# Mutations in a nanobody directed at a thioredoxin

The target was thiol reductase thioredoxin from Gammaproteobacteria.

Target sequence: MTTGYPDFNPDYRDDAPTIVDVEAWAGYAILEFGASWCGHCLSAEPVIKNVLVDHPQLPHIRIADGRGKKLGRLFRVKLWPTLILLKDGQEIMRLVRPTRIAEVSDLLAVI

Starting nanobody, numbered sequentially along the chain: EVQLVESGGGLVQAGGSLRLSCVASGIISDSHWMAWYRQPPGNERDWVATIVGSLTFYADSVKGRFTVSRDNAKNTLYLQMNSLEPEDTATYYCWDYYRPIWGQGTLVTVSS

Predicted starting complex, target first:
Amino acid sequence: MTTGYPDFNPDYRDDAPTIVDVEAWAGYAILEFGASWCGHCLSAEPVIKNVLVDHPQLPHIRIADGRGKKLGRLFRVKLWPTLILLKDGQEIMRLVRPTRIAEVSDLLAVI
Amino acid sequence: EVQLVESGGGLVQAGGSLRLSCVASGIISDSHWMAWYRQPPGNERDWVATIVGSLTFYADSVKGRFTVSRDNAKNTLYLQMNSLEPEDTATYYCWDYYRPIWGQGTLVTVSS
Repeated sequence: MTTGYPDFNPDYRDDAPTIVDVEAWAGYAILEFGASWCGHCLSAEPVIKNVLVDHPQLPHIRIADGRGKKLGRLFRVKLWPTLILLKDGQEIMRLVRPTRIAEVSDLLAVI
Repeated sequence: EVQLVESGGGLVQAGGSLRLSCVASGIISDSHWMAWYRQPPGNERDWVATIVGSLTFYADSVKGRFTVSRDNAKNTLYLQMNSLEPEDTATYYCWDYYRPIWGQGTLVTVSS
């Protein structure tokens, strides 16, 4: 039975939340930084989706990163995609360029 | 254990509008993630919209037509649906990420 789709939005949004917005969030959430044209992002998408469909209680948003993108710089994102696990607005773990389902599952194991 | 209670559904002509309400058990606030999903007849649930603080996110199929909002004093999540199309026919559910229990939903039927 499908309990609902995760908030897996395939679009990397250009209108990112501010750091103040992010820091005010309660509970767990995933920020995914990347770009729609990025080959590593395209390769990681099915791997990430495979895990997140089983976590409907975990909000997930994709944020466009690159030159002039403040949020990615504040999180010191260097490679795409980078998944950042937040708890109460604070980063507790990150995963860079996942290629295996187990890597994404391990990221969520701390929840 | 308290559930989410959706209301405001009904039969409406294409092009019409409806506002759905979802009363949450327990306190909701700007720091909480909440969402609307819908389940068309015979299909799986689809994501519709998400809200956290002042940030809103919409599925492409509803952008510009639907608006999610929240009244924290009333513990209520809203979905304003305008320019309804027959493809919007579904049972609509609200979702509280901190209390991940589905309610009964509210049926919206859009006739051509």

Every structure and effect described here was computed by prediction rather than measured.

## Y97->K and Y98->L

With Y97->K and Y98->L in CDR3, the binder was predicted to bind worse, and the parent sequence was kept. Y97 had lain against target P56, Q57, L58 and P59, whereas lysine only hydrogen-bonded to the P56 backbone, a bond that binder W95 lost. L98 retained target A26 but not G27. Reduced aromatic packing was a plausible cause, although the mutations were not separated.

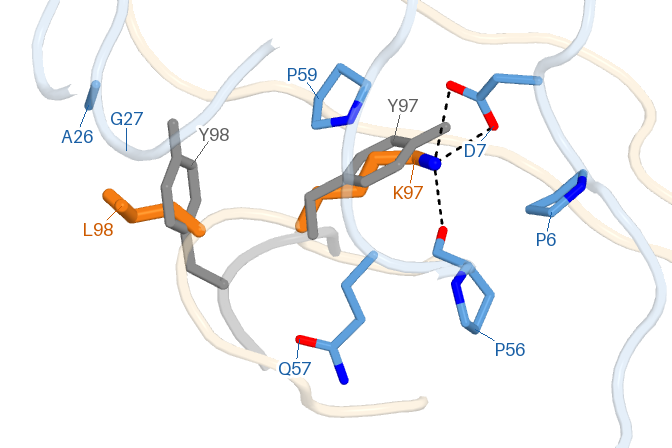
Y97->K and Y98->L near target A26, G27, P56, Q57 and P59, with old side chains gray, new ones orange and target residues blue. Throughout, dashed lines are the polar contacts of just the one model drawn; the text counts only contacts that most of the models share.

## S31->T and W33->P

Predicted affinity for the CDR1 variant carrying S31->T and W33->P went down sharply. S31 had shared a backbone hydrogen bond with target A26, and W33 had contacted target W25, A29, P59 and I61. The variant could not be placed reliably, so loss of the broad indole surface was only an inferred cause.

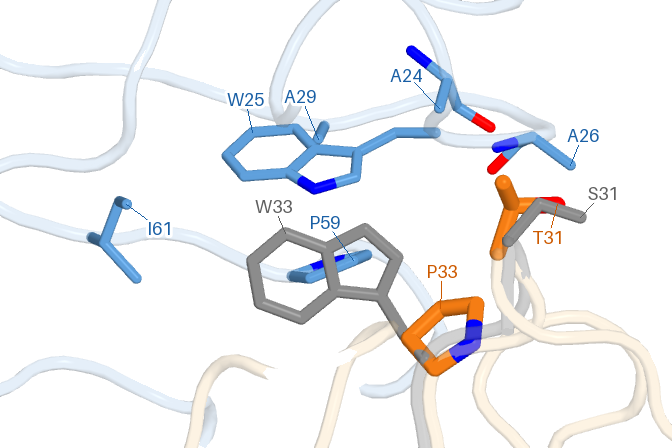
S31->T and W33->P, superimposed on the parent's pose, near target W25, A26, A29, P59 and I61.

## V52->Y

The V52->Y change in CDR2 hurt predicted binding badly. Valine had rested against target W25, and with tyrosine no dependable binding arrangement emerged. The ring may have been too large for that space.

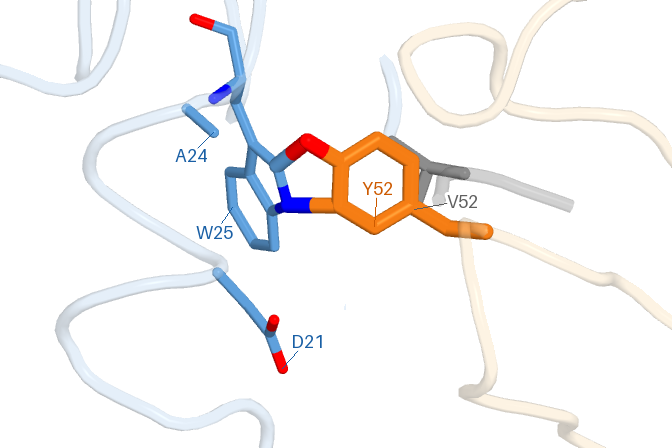
V52->Y beside target D21, A24 and W25.

## W33->V

W33->V made modelled binding much weaker. The binder's position became uncertain, this time through a mutation at position 33 alone. Valine is hydrophobic, but was probably too small to span target W25, A29, P59 and I61 as tryptophan had.

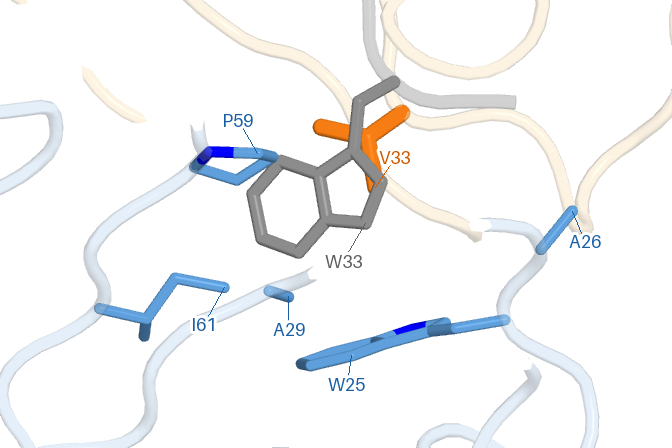
W33->V among target W25, A26, A29, P59 and I61.

## L55->N

Following L55->N in CDR2, predicted affinity decreased greatly relative to the parent sequence, still the starting design. Leucine had touched target P17, D21 and W25. The variant gave no trustworthy complex, but a polar amide presumably suited the proline and indole rings poorly.

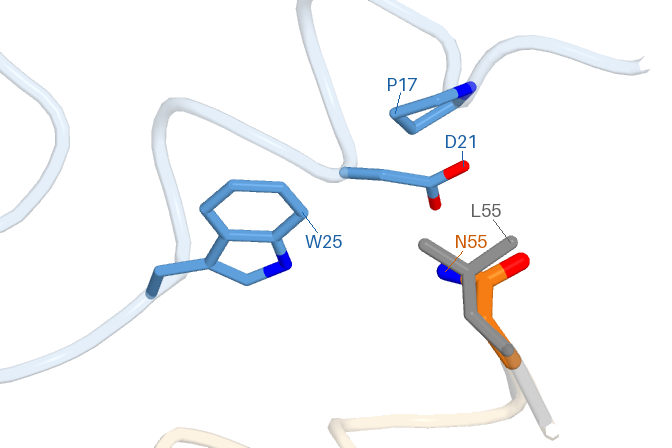
L55->N, superimposed on the parent's pose, near target P17, D21 and W25.

## F57->Y and Y98->V

With F57->Y in CDR2 and Y98->V in CDR3, the binder was expected to bind better, and this variant became the parent sequence. Y57 kept the contacts with target R13 and I61, while V98 held target A26 and released G27. The binder shifted, bringing its W47 and T50 against target F8. That added packing may have explained the gain, which could not be assigned to either mutation alone.

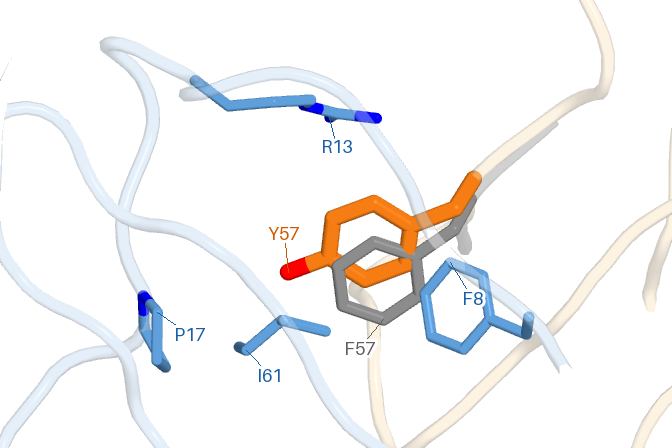
F57->Y with target F8, R13, P17 and I61.

## T50->V

Predicted affinity for the T50->V variant went up, and this CDR2 mutation was carried forward. Both residues touched target F8, but replacing a hydroxyl with a methyl probably matched the phenyl ring better without adding much bulk. Binder R45, D46 and Y57 also gained contacts with target Y5, P6 and P10, respectively, and binder D60 no longer sat near the like-charged target D11.

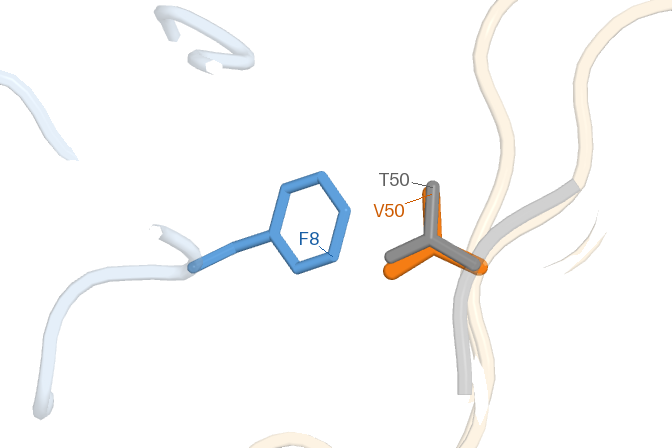
T50->V beside target F8.

## W33->L and T56->D

Together, W33->L and T56->D hurt predicted binding severely. L33 reached only target W25, giving up A29, P59 and I61, while D56 in CDR2 preserved the backbone hydrogen bond to target R13. The binder moved and lost framework contacts with target Y5 and P6. As with W33->V, the smaller side chain was a likely cause, though D56 may have contributed.

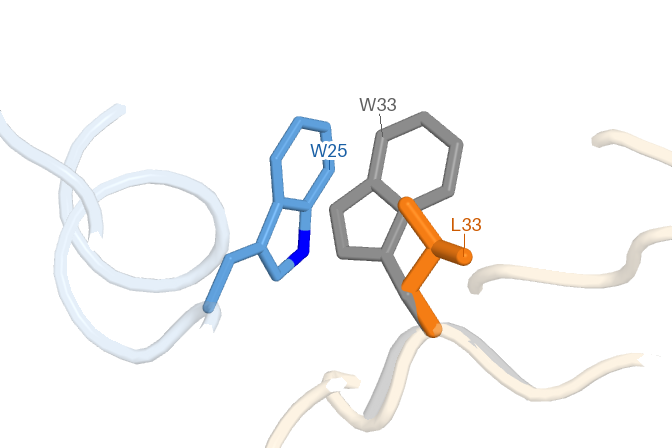
W33->L beside target W25, with the parent binder superimposed on the variant's pose.

## P100->T

P100->T in CDR3 made predicted binding stronger and entered the parent sequence. Threonine met target Q57 just as proline had, and binder W102 lost a hydrogen bond to target Y5. The contacts therefore did not explain the improvement.

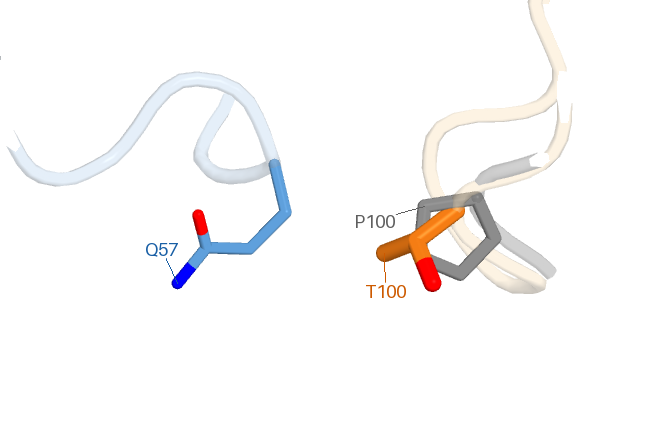
P100->T beside target Q57.

## S31->A and Y57->I

After S31->A and Y57->I, computed affinity decreased relative to the parent sequence. A31 preserved the contact with target W25 and the backbone bond to A26. I57 still touched target F8, P10 and I61 but not R13, and binder L55 exchanged target P17 for I61. Losing a ring alongside the arginine may have mattered, although neither mutation was tested alone.

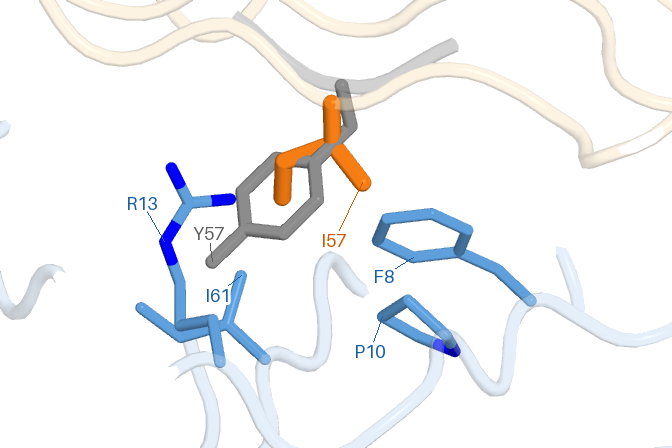
Y57->I among target F8, P10, R13 and I61.

## Y97->W

With Y97->W, the binder was predicted to bind about equally well, so tyrosine stayed. Tryptophan kept target Q57 and P59, added F8 and L58, and hydrogen-bonded to the P56 backbone. Binder W95 meanwhile lost target Q57, which may have offset these gains.

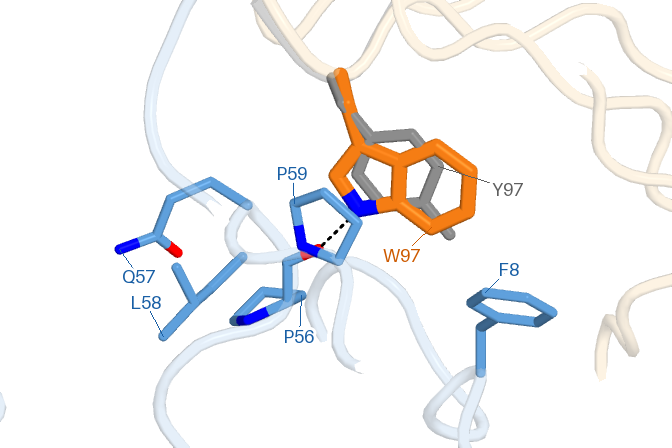
Y97->W with target F8, P56, Q57, L58 and P59.

## S31->N and V98->L

Predicted affinity for the variant with S31->N and V98->L stayed about the same, and neither was adopted. N31 kept serine's contacts, and also touched target A24 and hydrogen-bonded to its backbone. L98 met target A26 as valine had. The new bond may merely have repaid the cost of displacing water.

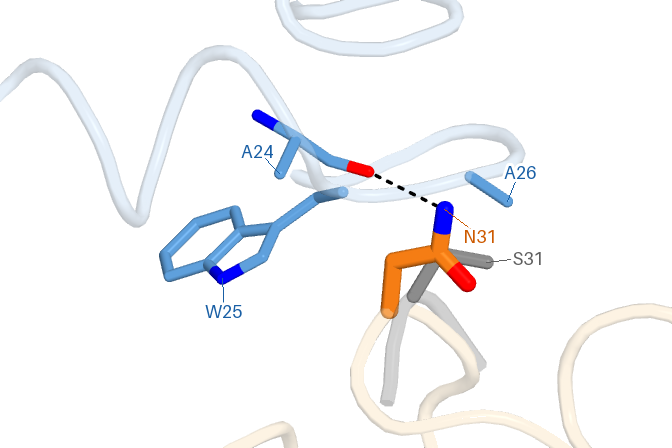
S31->N near target A24, W25 and A26.

## V50->L

The V50->L change hurt modelled binding greatly. Leucine left target F8 and only grazed I61. Binder W47 and Y57 also lost F8, and new contacts from binder W47 to target D7 and from W95 to target P56 did not compensate. The longer side chain apparently disrupted a cluster in which valine had fitted.

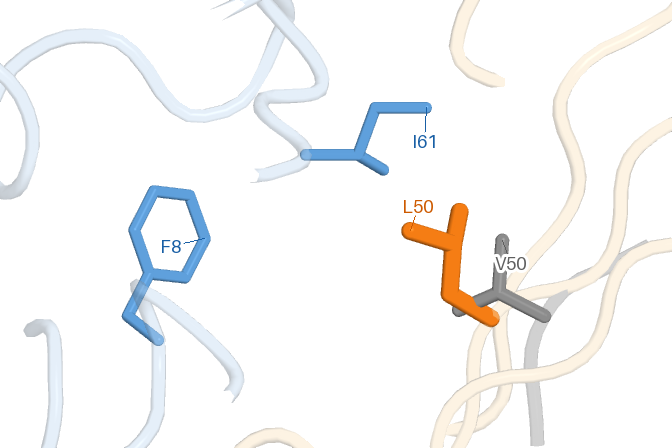
V50->L with target F8 and I61.

## Y57->F

The reversion Y57->F made predicted binding weaker. Phenylalanine touched the same target residues, F8, P10, R13 and I61, and binder L55 gained a contact with R13. This variant isolated a benefit from the tyrosine hydroxyl, but the contacts did not reveal its source.

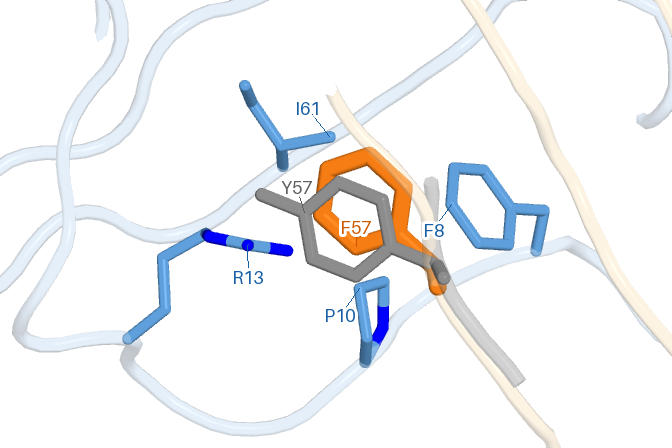
Y57->F among target F8, P10, R13 and I61.

## Y97->D

Following Y97->D, expected affinity decreased steeply compared with the parent sequence. Aspartate retained target P59 but lost Q57. Farther away, binder D46, T56 and Y57 lost their interactions with target P6, R13 and P10, respectively. A short, charged side chain was probably a poor substitute for a ring against this uncharged loop.

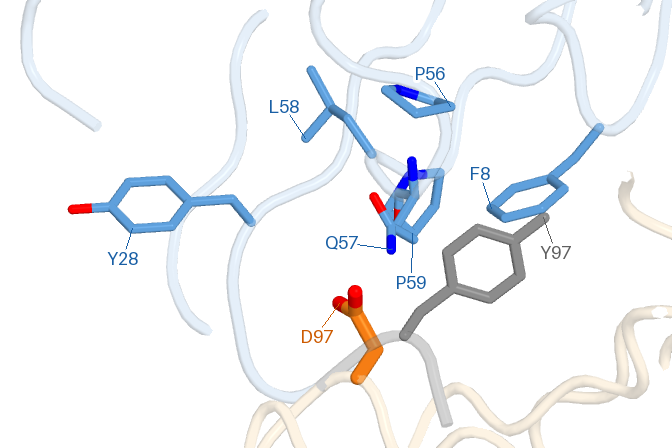
Y97->D near target F8, Y28 and P56 through P59.

## S31->K

With S31->K, the binder was predicted to bind about as well as before, and serine was retained. Lysine lost the contact with target W25 but kept the bond to A26. That bond joined two backbones, which may explain why so different a side chain was tolerated.

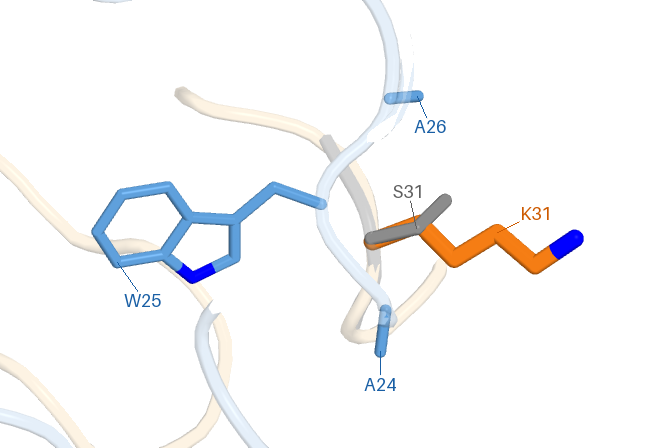
S31->K near target A24, W25 and A26.

## V52->M

Predicted affinity for the V52->M variant went down. Methionine still lay against target W25, but binder W33 lost target A29. Taken with V52->Y, this suggested that extra bulk at position 52 disturbed the neighbouring packing.

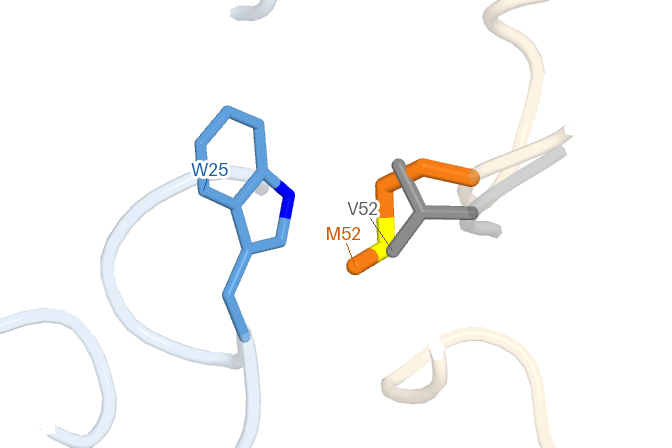
V52->M beside target W25.

## The resulting design

The best design combined T50->V, F57->Y, Y98->V and P100->T. Its interface was modelled with confidence, and its predicted binding was far better than that of the starting nanobody.

Final sequence: EVQLVESGGGLVQAGGSLRLSCVASGIISDSHWMAWYRQPPGNERDWVAVIVGSLTYYADSVKGRFTVSRDNAKNTLYLQMNSLEPEDTATYYCWDYVRTIWGQGTLVTVSS

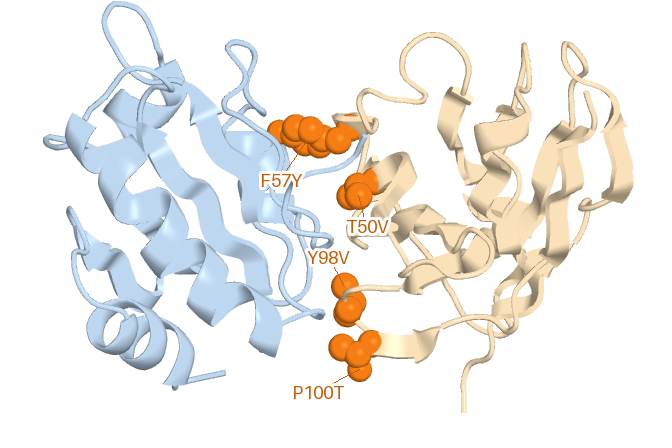
The final complex, with the target pale blue, the binder pale orange and the side chains that differ from the start as orange spheres.

## What the target wants from a binder

Around target W25, the predictions favored a broad tryptophan at binder position 33, a compact valine at 52 and a nonpolar leucine at 55. Around target F8, they favored binder V50 alongside W47, with tyrosine at 57 extending to target P10, R13 and I61. At the target's Q57 to P59 loop, they favored tyrosine or tryptophan at binder position 97 and threonine over proline at 100. Binder position 31, bonded through its backbone, accepted some varied side chains, and position 98 did not need a ring.

The predictions argued against shrinking binder W33, enlarging V50 or V52, putting asparagine at 55, replacing Y57 with phenylalanine, or placing a charge at 97. Additional contacts alone did not ensure better predicted binding.